# Reshaping a nanobody's interface with Autophagy-related protein 8

The target is Autophagy-related protein 8: MKSAFKSEFPFEKRKAESERIVQKFHNRIPVICERGGKSDIPDIDKRKYLVPGDLTVGQFVYVIRKRIKLPAEKAIFIFVNDTLPPTAALMSSIYQHHKDKDGFLYVSYSSENTFGGAGPLLEK

The starting nanobody, numbered sequentially rather than by an antibody scheme, is: QLQLVESGGGLVQAGGSMRLSCAASGTISGRLMGWHRQAPGKQRELVAKIFKSETNYDDSVKGRFTISRDNTKNTVYLQMNSLKVEDTAVYYCAAIDLEGDLQWYWGQGTQVTVSS

Co-folded model of the target and the binder:
Amino acid sequence: MKSAFKSEFPFEKRKAESERIVQKFHNRIPVICERGGKSDIPDIDKRKYLVPGDLTVGQFVYVIRKRIKLPAEKAIFIFVNDTLPPTAALMSSIYQHHKDKDGFLYVSYSSENTFGGAGPLLEK
Amino acid sequence: QLQLVESGGGLVQAGGSMRLSCAASGTISGRLMGWHRQAPGKQRELVAKIFKSETNYDDSVKGRFTISRDNTKNTVYLQMNSLKVEDTAVYYCAAIDLEGDLQWYWGQGTQVTVSS
Repeated sequence: MKSAFKSEFPFEKRKAESERIVQKFHNRIPVICERGGKSDIPDIDKRKYLVPGDLTVGQFVYVIRKRIKLPAEKAIFIFVNDTLPPTAALMSSIYQHHKDKDGFLYVSYSSENTFGGAGPLLEK
Repeated sequence: QLQLVESGGGLVQAGGSMRLSCAASGTISGRLMGWHRQAPGKQRELVAKIFKSETNYDDSVKGRFTISRDNTKNTVYLQMNSLKVEDTAVYYCAAIDLEGDLQWYWGQGTQVTVSS
């Protein structure tokens, strides 16, 4: 999945921004959250988040659900490095292990539980 | 703005128990609630947090402290057992509005002093 944020800004600008955030805001992680693919899930109007490291993945999913006003009956899945992270994991732990070389953590969300377009019928 | 008022602090002997309460001025349903503490000369640290039925604890208090909530009373509790002198601190009730700026809001704090 291509990141619109990565396409809009060169690496050095993105890296400078993440370093500024990390130095200025203790206990916060810089997250880029974007819709993955062309699912029927609503797009997000704010993609850059300063997330407390002590939020769990599940708590951040709740943030995304509310931001896109997703109806309660609709599923949402988030992906980090093309995988579904554990919902109980801390965002700080995900950041340490999965941050991009530019210093941002990239998160995508989708209505489907498979990254990259293949449906669940192929595996799992 | 949600207001948070802590109560229940005071002096307790080591090995004892104490329960803190945090009354909120409005609904706490859907909010991430927590307790932080600040010992003299130290930085404020997260002790426990609760979101819906999910709870998380700092390792230093695991098995001794229990966070709980009563959504009908808009109240959060911290049950502290087997207290140690190093638990001495100002304890702050805190909340994050997950639909807002993702910043902790704090109460004014309640002092817990554990004597040996």

All structures and outcomes here are computed predictions, not laboratory measurements.

## 1. N56W

The first variant puts tryptophan in place of the binder's Asn56, a CDR2 residue that only grazes the target's Thr56 and Gln59. With N56W, the binder is predicted to end up binding worse.

Trp56 finds no stable partner, and the binder's Leu32 loses its packing against the target's Leu55. The large ring apparently has nothing to settle against here. The starting sequence remains the working design.

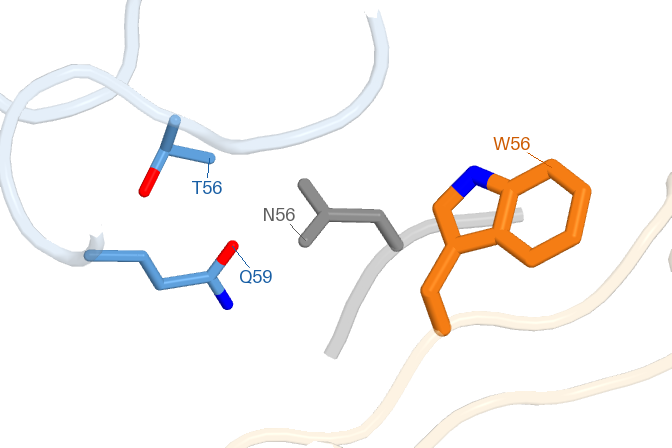
N56W is shown with the old side chain in gray, the new one in orange, and the target's Thr56 and Gln59 in blue. In every panel, a dashed line is a polar contact in that particular model; the discussion ignores those that don't recur across predictions.

## 2. L98F

The binder's Leu98, in CDR3, rests against Tyr62 and Val63 on a target helix, and here it becomes phenylalanine. By the model's reckoning, the L98F variant is a far weaker binder than the working design.

No reliable bound arrangement emerges. Both side chains are hydrophobic, so the likely difficulty is fitting a broad, rigid ring where branched leucine sits. Leu98 stays.

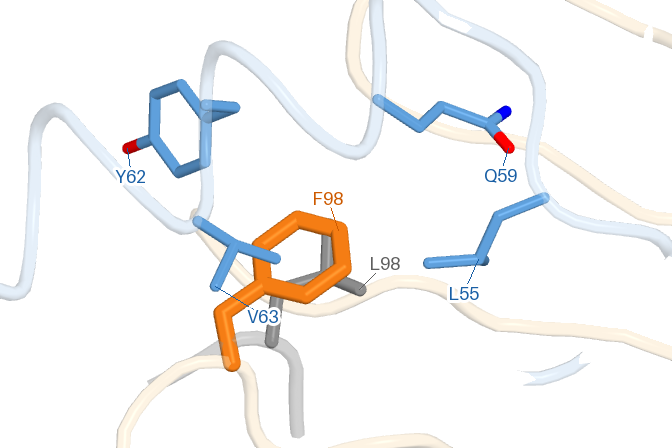
L98F is shown with the target's Leu55, Gln59, Tyr62 and Val63.

## 3. G30R

Arginine replaces Gly30 in the binder's CDR1, which lightly brushes the target's Tyr62. Predicted affinity for the target after G30R is improved.

Arg30 makes no lasting contact with the target, and the binder's Leu32 comes away from the target's Leu55, so the contacts do not explain the gain. G30R is carried into the working design.

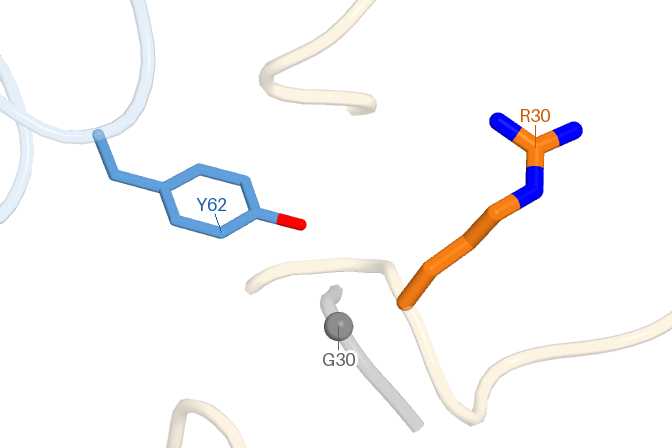
G30R is shown with the target's Tyr62.

## 4. L32I

The binder's Leu32, in CDR1, now leans on the target's Gln59. This variant swaps it for its isomer, isoleucine. What L32I does to modelled binding, relative to the working design, is reduce it.

Ile32 reaches both Leu55 and Gln59 of the target. However, the binder's Leu98 loses contact with that same Leu55, and its Glu99 loses a hydrogen bond to the target's Tyr62. Branching nearer the backbone may nudge CDR3 out of position. Leu32 is kept.

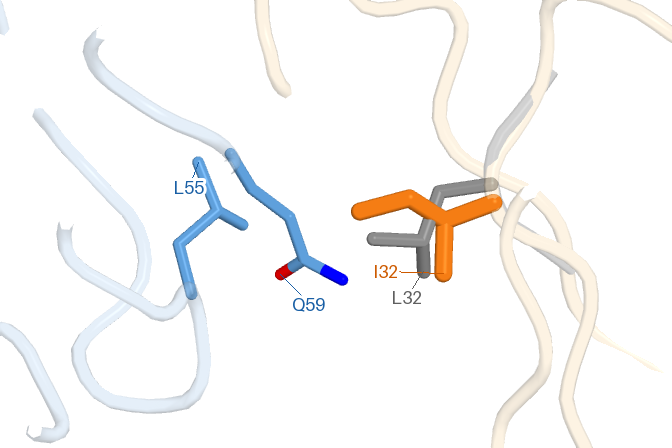
L32I is shown beside the target's Leu55 and Gln59.

## 5. K49N

Lys49, in the binder's CDR2, donates hydrogen bonds to the target's Gln59 and to the backbone of its Asp54. Here it becomes asparagine. As for K49N, the binder ends up with weaker predicted binding.

Asn49 keeps the backbone bond but not the one to Gln59, plausibly because it is too short to serve both partners. The working design retains lysine.

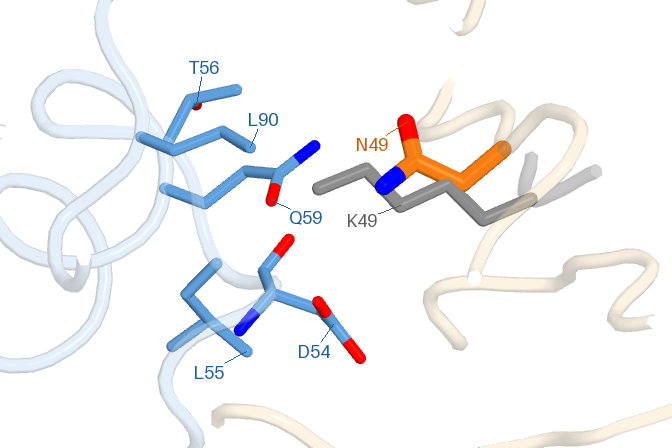
K49N is shown with the target's Asp54, Leu55, Thr56, Gln59 and Leu90.

## 6. L32N/L98P

Two binder leucines change together. Leu32, which contacts the target's Gln59, becomes asparagine, while Leu98, which lies against the target's Leu55, Tyr62 and Val63, becomes proline. The model rates L32N/L98P a much weaker binder than the working design.

The complex cannot be placed with confidence. Asparagine removes hydrophobic surface and proline restricts the loop's backbone, so either could be responsible. Neither mutation is kept.

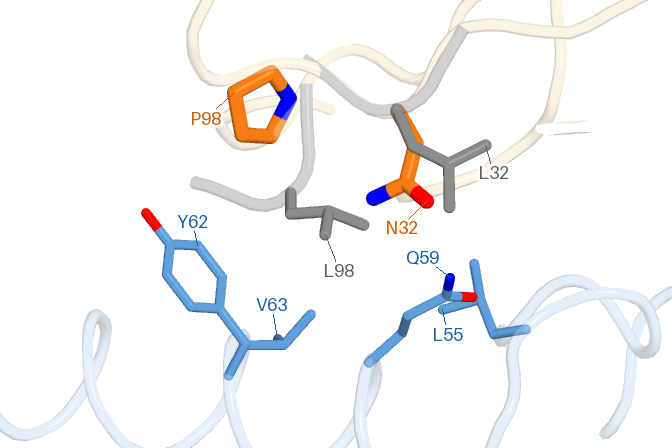
L32N/L98P is laid onto the earlier design's pose, with the target's Leu55, Gln59, Tyr62 and Val63.

## 7. E54Q

Glutamine removes the negative charge of the binder's Glu54, a CDR2 residue just within reach of the target's Thr56 and Gln59. Computed affinity after E54Q is essentially unchanged.

Gln54 has no persistent target contact, which suggests that this charge matters little at the edge of the interface. The working design keeps Glu54.

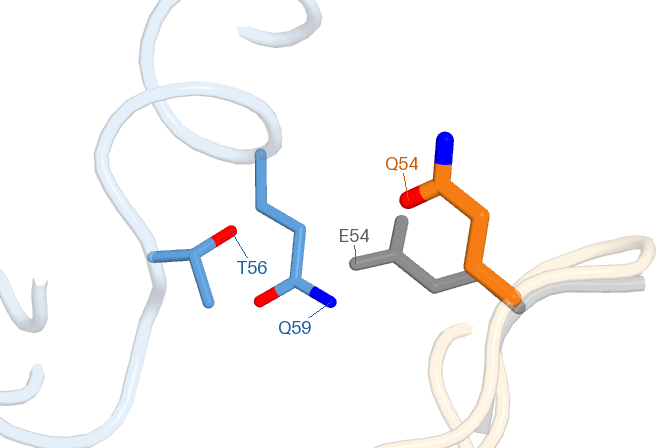
E54Q is shown with the target's Thr56 and Gln59.

## 8. Q103R

The binder's Gln103, in CDR3, skims Arg28 on a target strand and is changed to arginine. What Q103R does to predicted binding is essentially nothing.

Arg103 brings its positive charge close to that of the target's Arg28. Like charges repel, but flexible side chains and surrounding water may soften the cost. The mutation is not adopted.

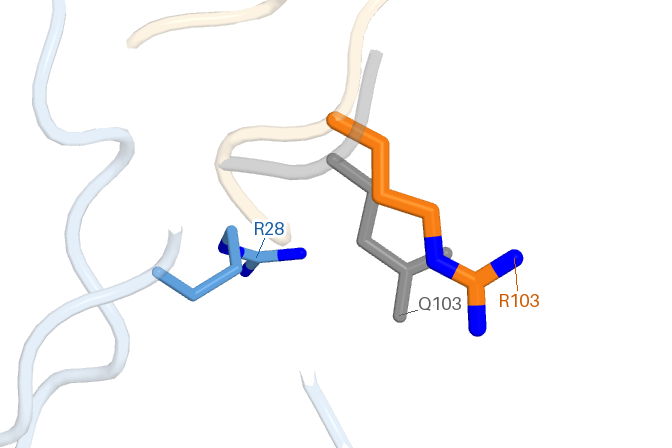
Q103R is shown near the target's Arg28.

## 9. F51N

Phe51, in the binder's CDR2, sits against the target's Tyr62. This variant substitutes the small, polar asparagine. With F51N, the binder is expected to end up binding far worse.

The model finds no convincing way to seat it on the target. Since this is the only mutation, the result suggests that the packing between the two aromatic rings is an important support. Phe51 stays.

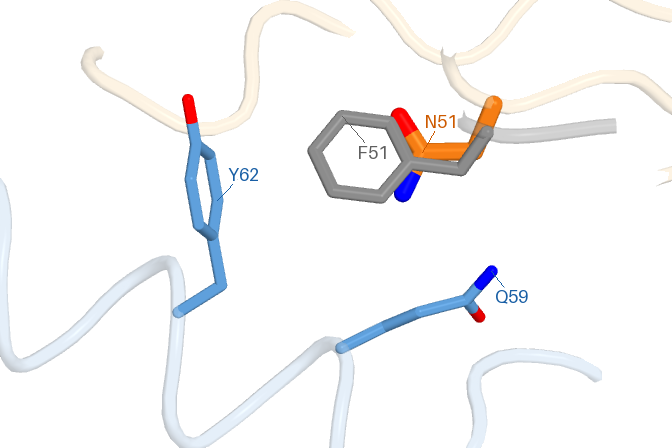
F51N is shown with the target's Gln59 and Tyr62.

## 10. K52Y/L102R

The binder's Lys52, in CDR2, lies along the target's Tyr62, and its Leu102, in CDR3, contacts the target's Val63. They become tyrosine and arginine, respectively. By the model's estimate, K52Y/L102R is a far weaker binder than the working design.

No trustworthy pose results. Arginine may force a charge into hydrophobic surroundings, or tyrosine may crowd the target's helix, and the paired change cannot separate these possibilities. Both mutations are dropped.

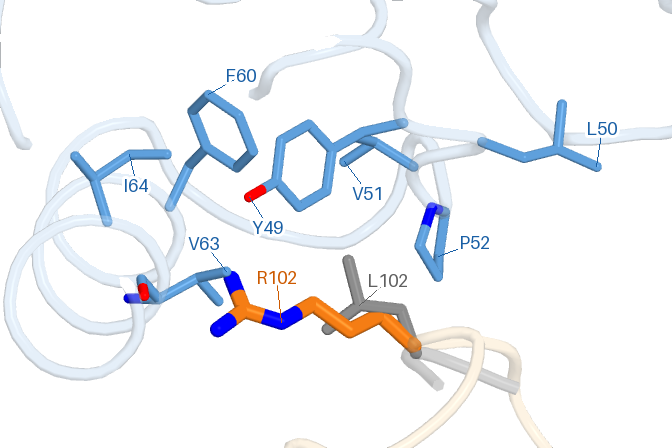
L102R is laid onto the earlier design's pose, with target residues including Tyr49, Leu50, Val51, Pro52 and Val63.

## 11. W104S

Serine replaces the binder's Trp104, a bulky CDR3 residue in only glancing contact with the target's Pro52 and Asp54. Modelled affinity after W104S is improved.

Ser104 forms a hydrogen bond with the target's Arg28, and the binder's Leu102 gains packing against the target's Val51. A polar side chain probably suits this charged neighborhood better than a large ring that buries little target surface. W104S joins G30R in the working design.

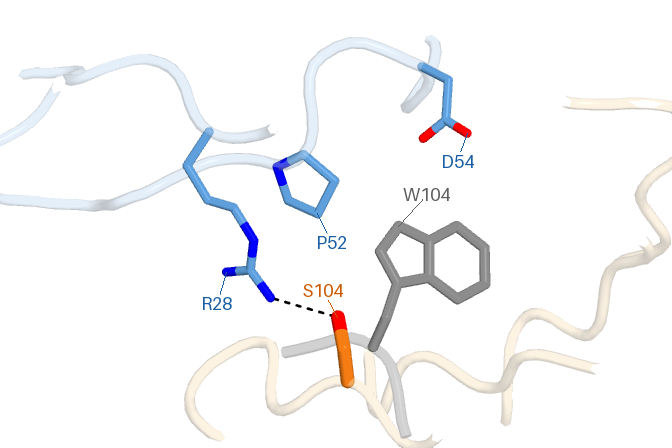
W104S is shown with the target's Arg28, Pro52 and Asp54.

## 12. L98F

Phenylalanine again replaces the binder's Leu98, which contacts the target's Tyr62 and Val63, this time alongside G30R and W104S. What L98F does to computed binding, relative to the working design, is reduce it sharply.

Once more the bound arrangement is uncertain. The same result in two backgrounds strengthens the inference that this site has a strict shape requirement. Leu98 remains.

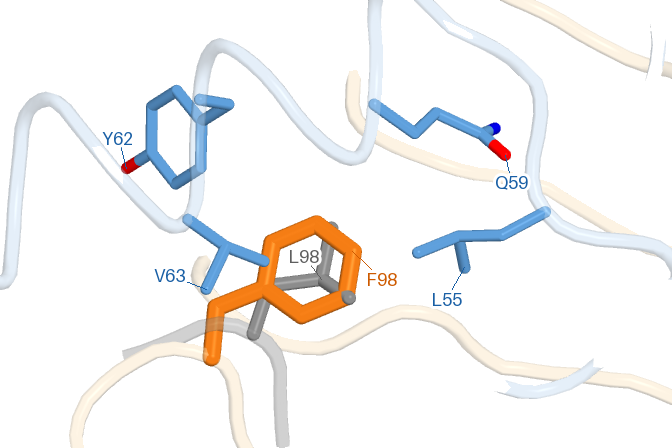
L98F is shown among the target's Leu55, Gln59, Tyr62 and Val63.

## 13. L102F

The binder's Leu102 nestles against the target's Val51, Pro52 and Val63, while its backbone forms a hydrogen bond with the target's Arg28. Here it becomes phenylalanine. As for L102F, the binder ends up with far weaker predicted binding.

Phe102 keeps those interactions and adds the target's Tyr49, Leu50 and Leu55, and the binder's Phe51 picks up the target's Gln59. These contacts do not account for the loss. The ring may be crowded, since touching more residues need not mean fitting better. Leu102 is kept.

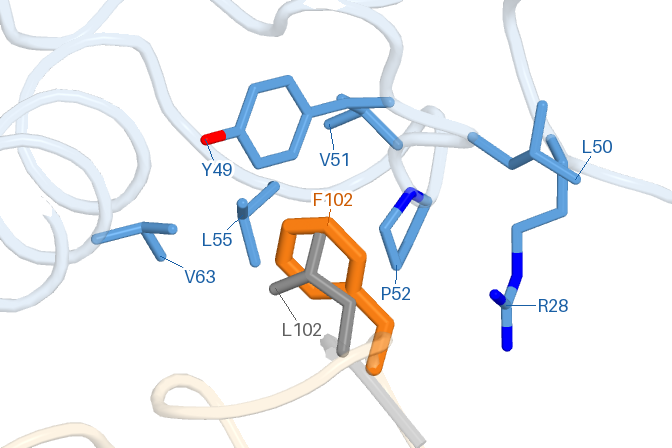
L102F is shown with the target's Arg28, Tyr49, Leu50, Val51, Pro52, Leu55 and Val63.

## 14. R30G/S104R

The binder's Arg30, which has no settled target partner, reverts to glycine. At the same time its Ser104, hydrogen-bonded to the target's Arg28, becomes arginine. By the model's reckoning, R30G/S104R is a stronger binder than the working design.

Arg104 forms a salt bridge with Asp54 in a target loop. The binder's Gly30 again brushes the target's Tyr62, and its Leu98 gains packing against the target's Gln59. The charge pair is a plausible source of the gain, although this comparison does not separate the two mutations. Both are carried forward.

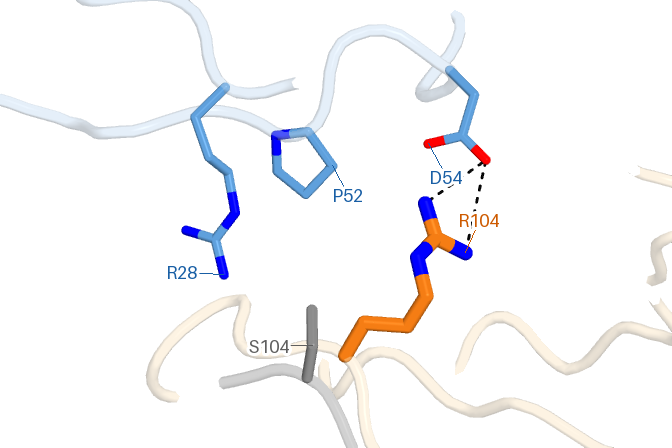
S104R is shown with the target's Arg28, Pro52 and Asp54.

## 15. I96V/E99L

In the binder's CDR3, Ile96 rests on the target's Pro52, while Glu99 lies against the target's Tyr62 and Lys66 and hydrogen-bonds to that tyrosine. They become valine and leucine, respectively. Expected affinity after I96V/E99L is reduced.

Both new residues keep their packing partners, but the hydrogen bond disappears and the binder's Leu98 loses the target's Gln59. The missing polar interaction may matter, though valine's smaller size could also contribute. Neither mutation is retained.

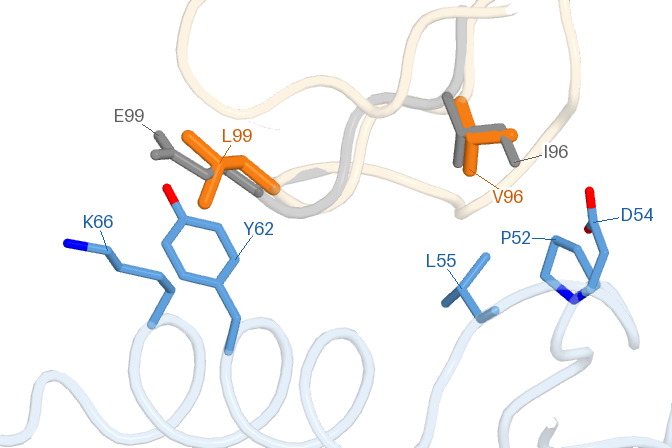
I96V/E99L is shown with the target's Pro52, Asp54, Leu55, Tyr62 and Lys66.

## 16. L98W

The binder's Leu98, now in contact with the target's Leu55, Gln59, Tyr62 and Val63, is changed to tryptophan. The predicted effect of L98W on binding is to reduce it greatly.

No dependable complex is obtained. Tryptophan is larger still than phenylalanine, so this fits the idea that the site lacks room for an aromatic ring. The working design keeps leucine.

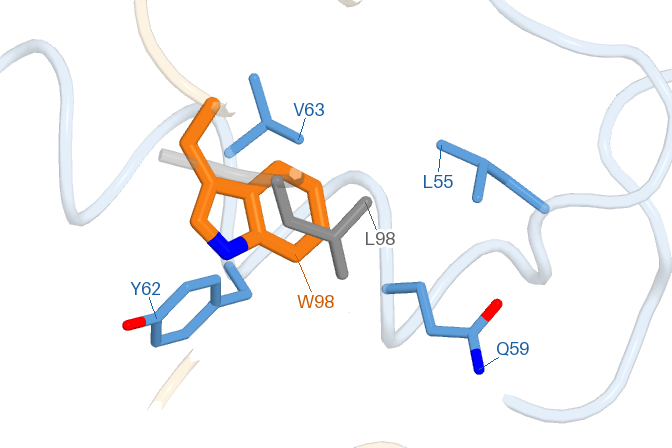
L98W is shown with the target's Leu55, Gln59, Tyr62 and Val63.

## 17. E99W

Tryptophan replaces the binder's Glu99, which hydrogen-bonds to the target's Tyr62 and packs against both it and Lys66. With E99W, the binder is predicted to end up binding worse.

Trp99 has no steady hold on the target. Elsewhere, the binder's Ile96 gains the target's Leu55, and its Asp101 makes a backbone hydrogen bond to the target's Arg28 and a salt bridge with the target's Lys46. These additions apparently do not make up for a glutamate well matched to a tyrosine hydroxyl and a nearby positive charge. Glu99 stays.

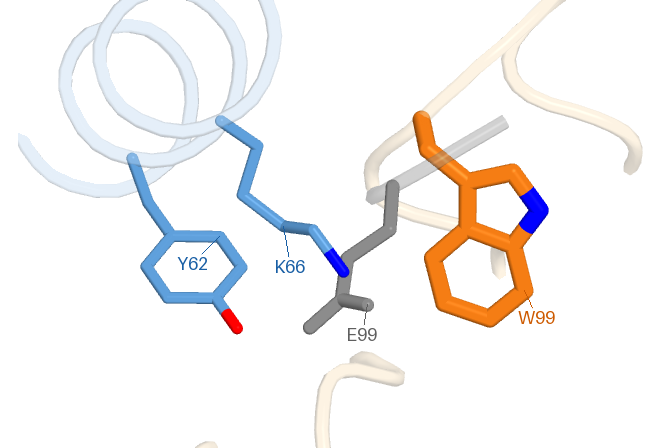
E99W is shown with the target's Tyr62 and Lys66.

## 18. I96R/L98Y

The binder's Ile96, against the target's Pro52, becomes arginine, and its Leu98, against the target's Leu55, Gln59, Tyr62 and Val63, becomes tyrosine. The model judges I96R/L98Y a far weaker binder than the working design.

Its placement on the target is unresolved. Tyr98 resembles the other aromatic substitutions at that position, but a charge at hydrophobic position 96 could also be costly. Both mutations are discarded.

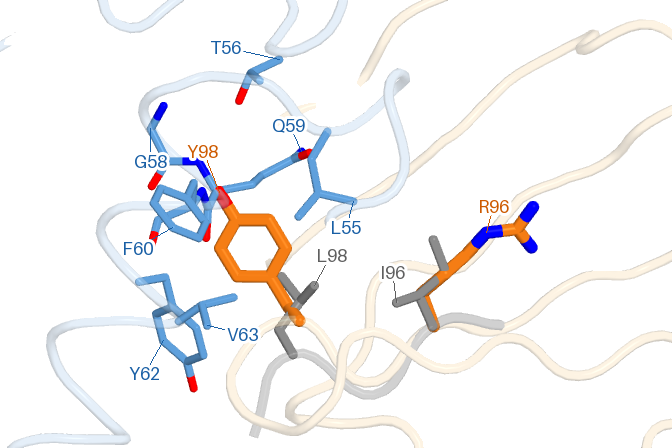
I96R/L98Y is laid onto the earlier design's pose, with target residues including Leu55, Gln59, Tyr62 and Val63.

## The final design and what the target favors

The best design overall is variant 14: QLQLVESGGGLVQAGGSMRLSCAASGTISGRLMGWHRQAPGKQRELVAKIFKSETNYDDSVKGRFTISRDNTKNTVYLQMNSLKVEDTAVYYCAAIDLEGDLQRYWGQGTQVTVSS

Because position 30 returns to glycine, it differs from the start only by W104R. That mutation alone therefore gives far better predicted binding than the starting nanobody has, and the final interface is modelled with confidence.

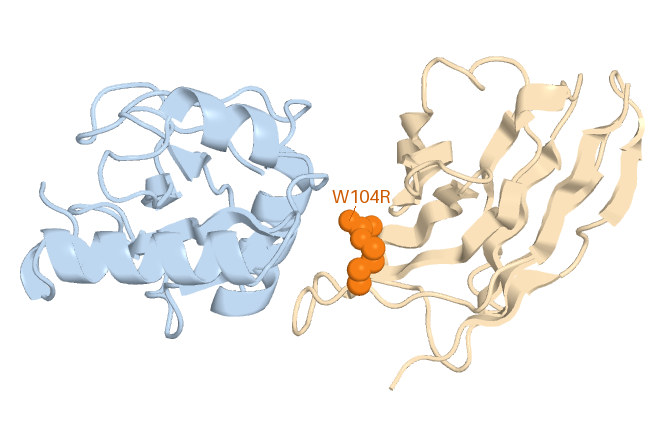
The whole final complex is shown with the target in pale blue, the binder in pale orange, and the W104R side chain as orange spheres.

The predictions favor an aliphatic core in CDR3. The binder's Leu98 covers the target's Leu55, Gln59, Tyr62 and Val63, while its Leu102 meets the target's Pro52 and Val63 and bonds through its backbone to Arg28. Leucine is preferred at both positions, and every aromatic replacement tried fares far worse. The binder's Ile96 also rests on the target's Pro52, but is never changed alone.

Around this core, the predictions favor the binder's aromatic Phe51 against the target's Tyr62, and its Leu32, rather than isoleucine, against Gln59. The binder's Lys52 also packs against that tyrosine, though its own contribution is not isolated. Polar positions do best with matched partners: a long Lys49 reaching the backbone of the target's Asp54, an acidic Glu99 beside the target's Tyr62 and Lys66, and a positive Arg104 paired with the charge of Asp54.

The predictions argue against enlarging the core leucines, removing the ring at binder position 51, or placing tryptophan at positions 56, 99 or 104. The charge changes tried at binder positions 54 and 103 make little difference. Overall, they favor side chains that match their neighbors in shape and polarity over those that simply touch more of the target.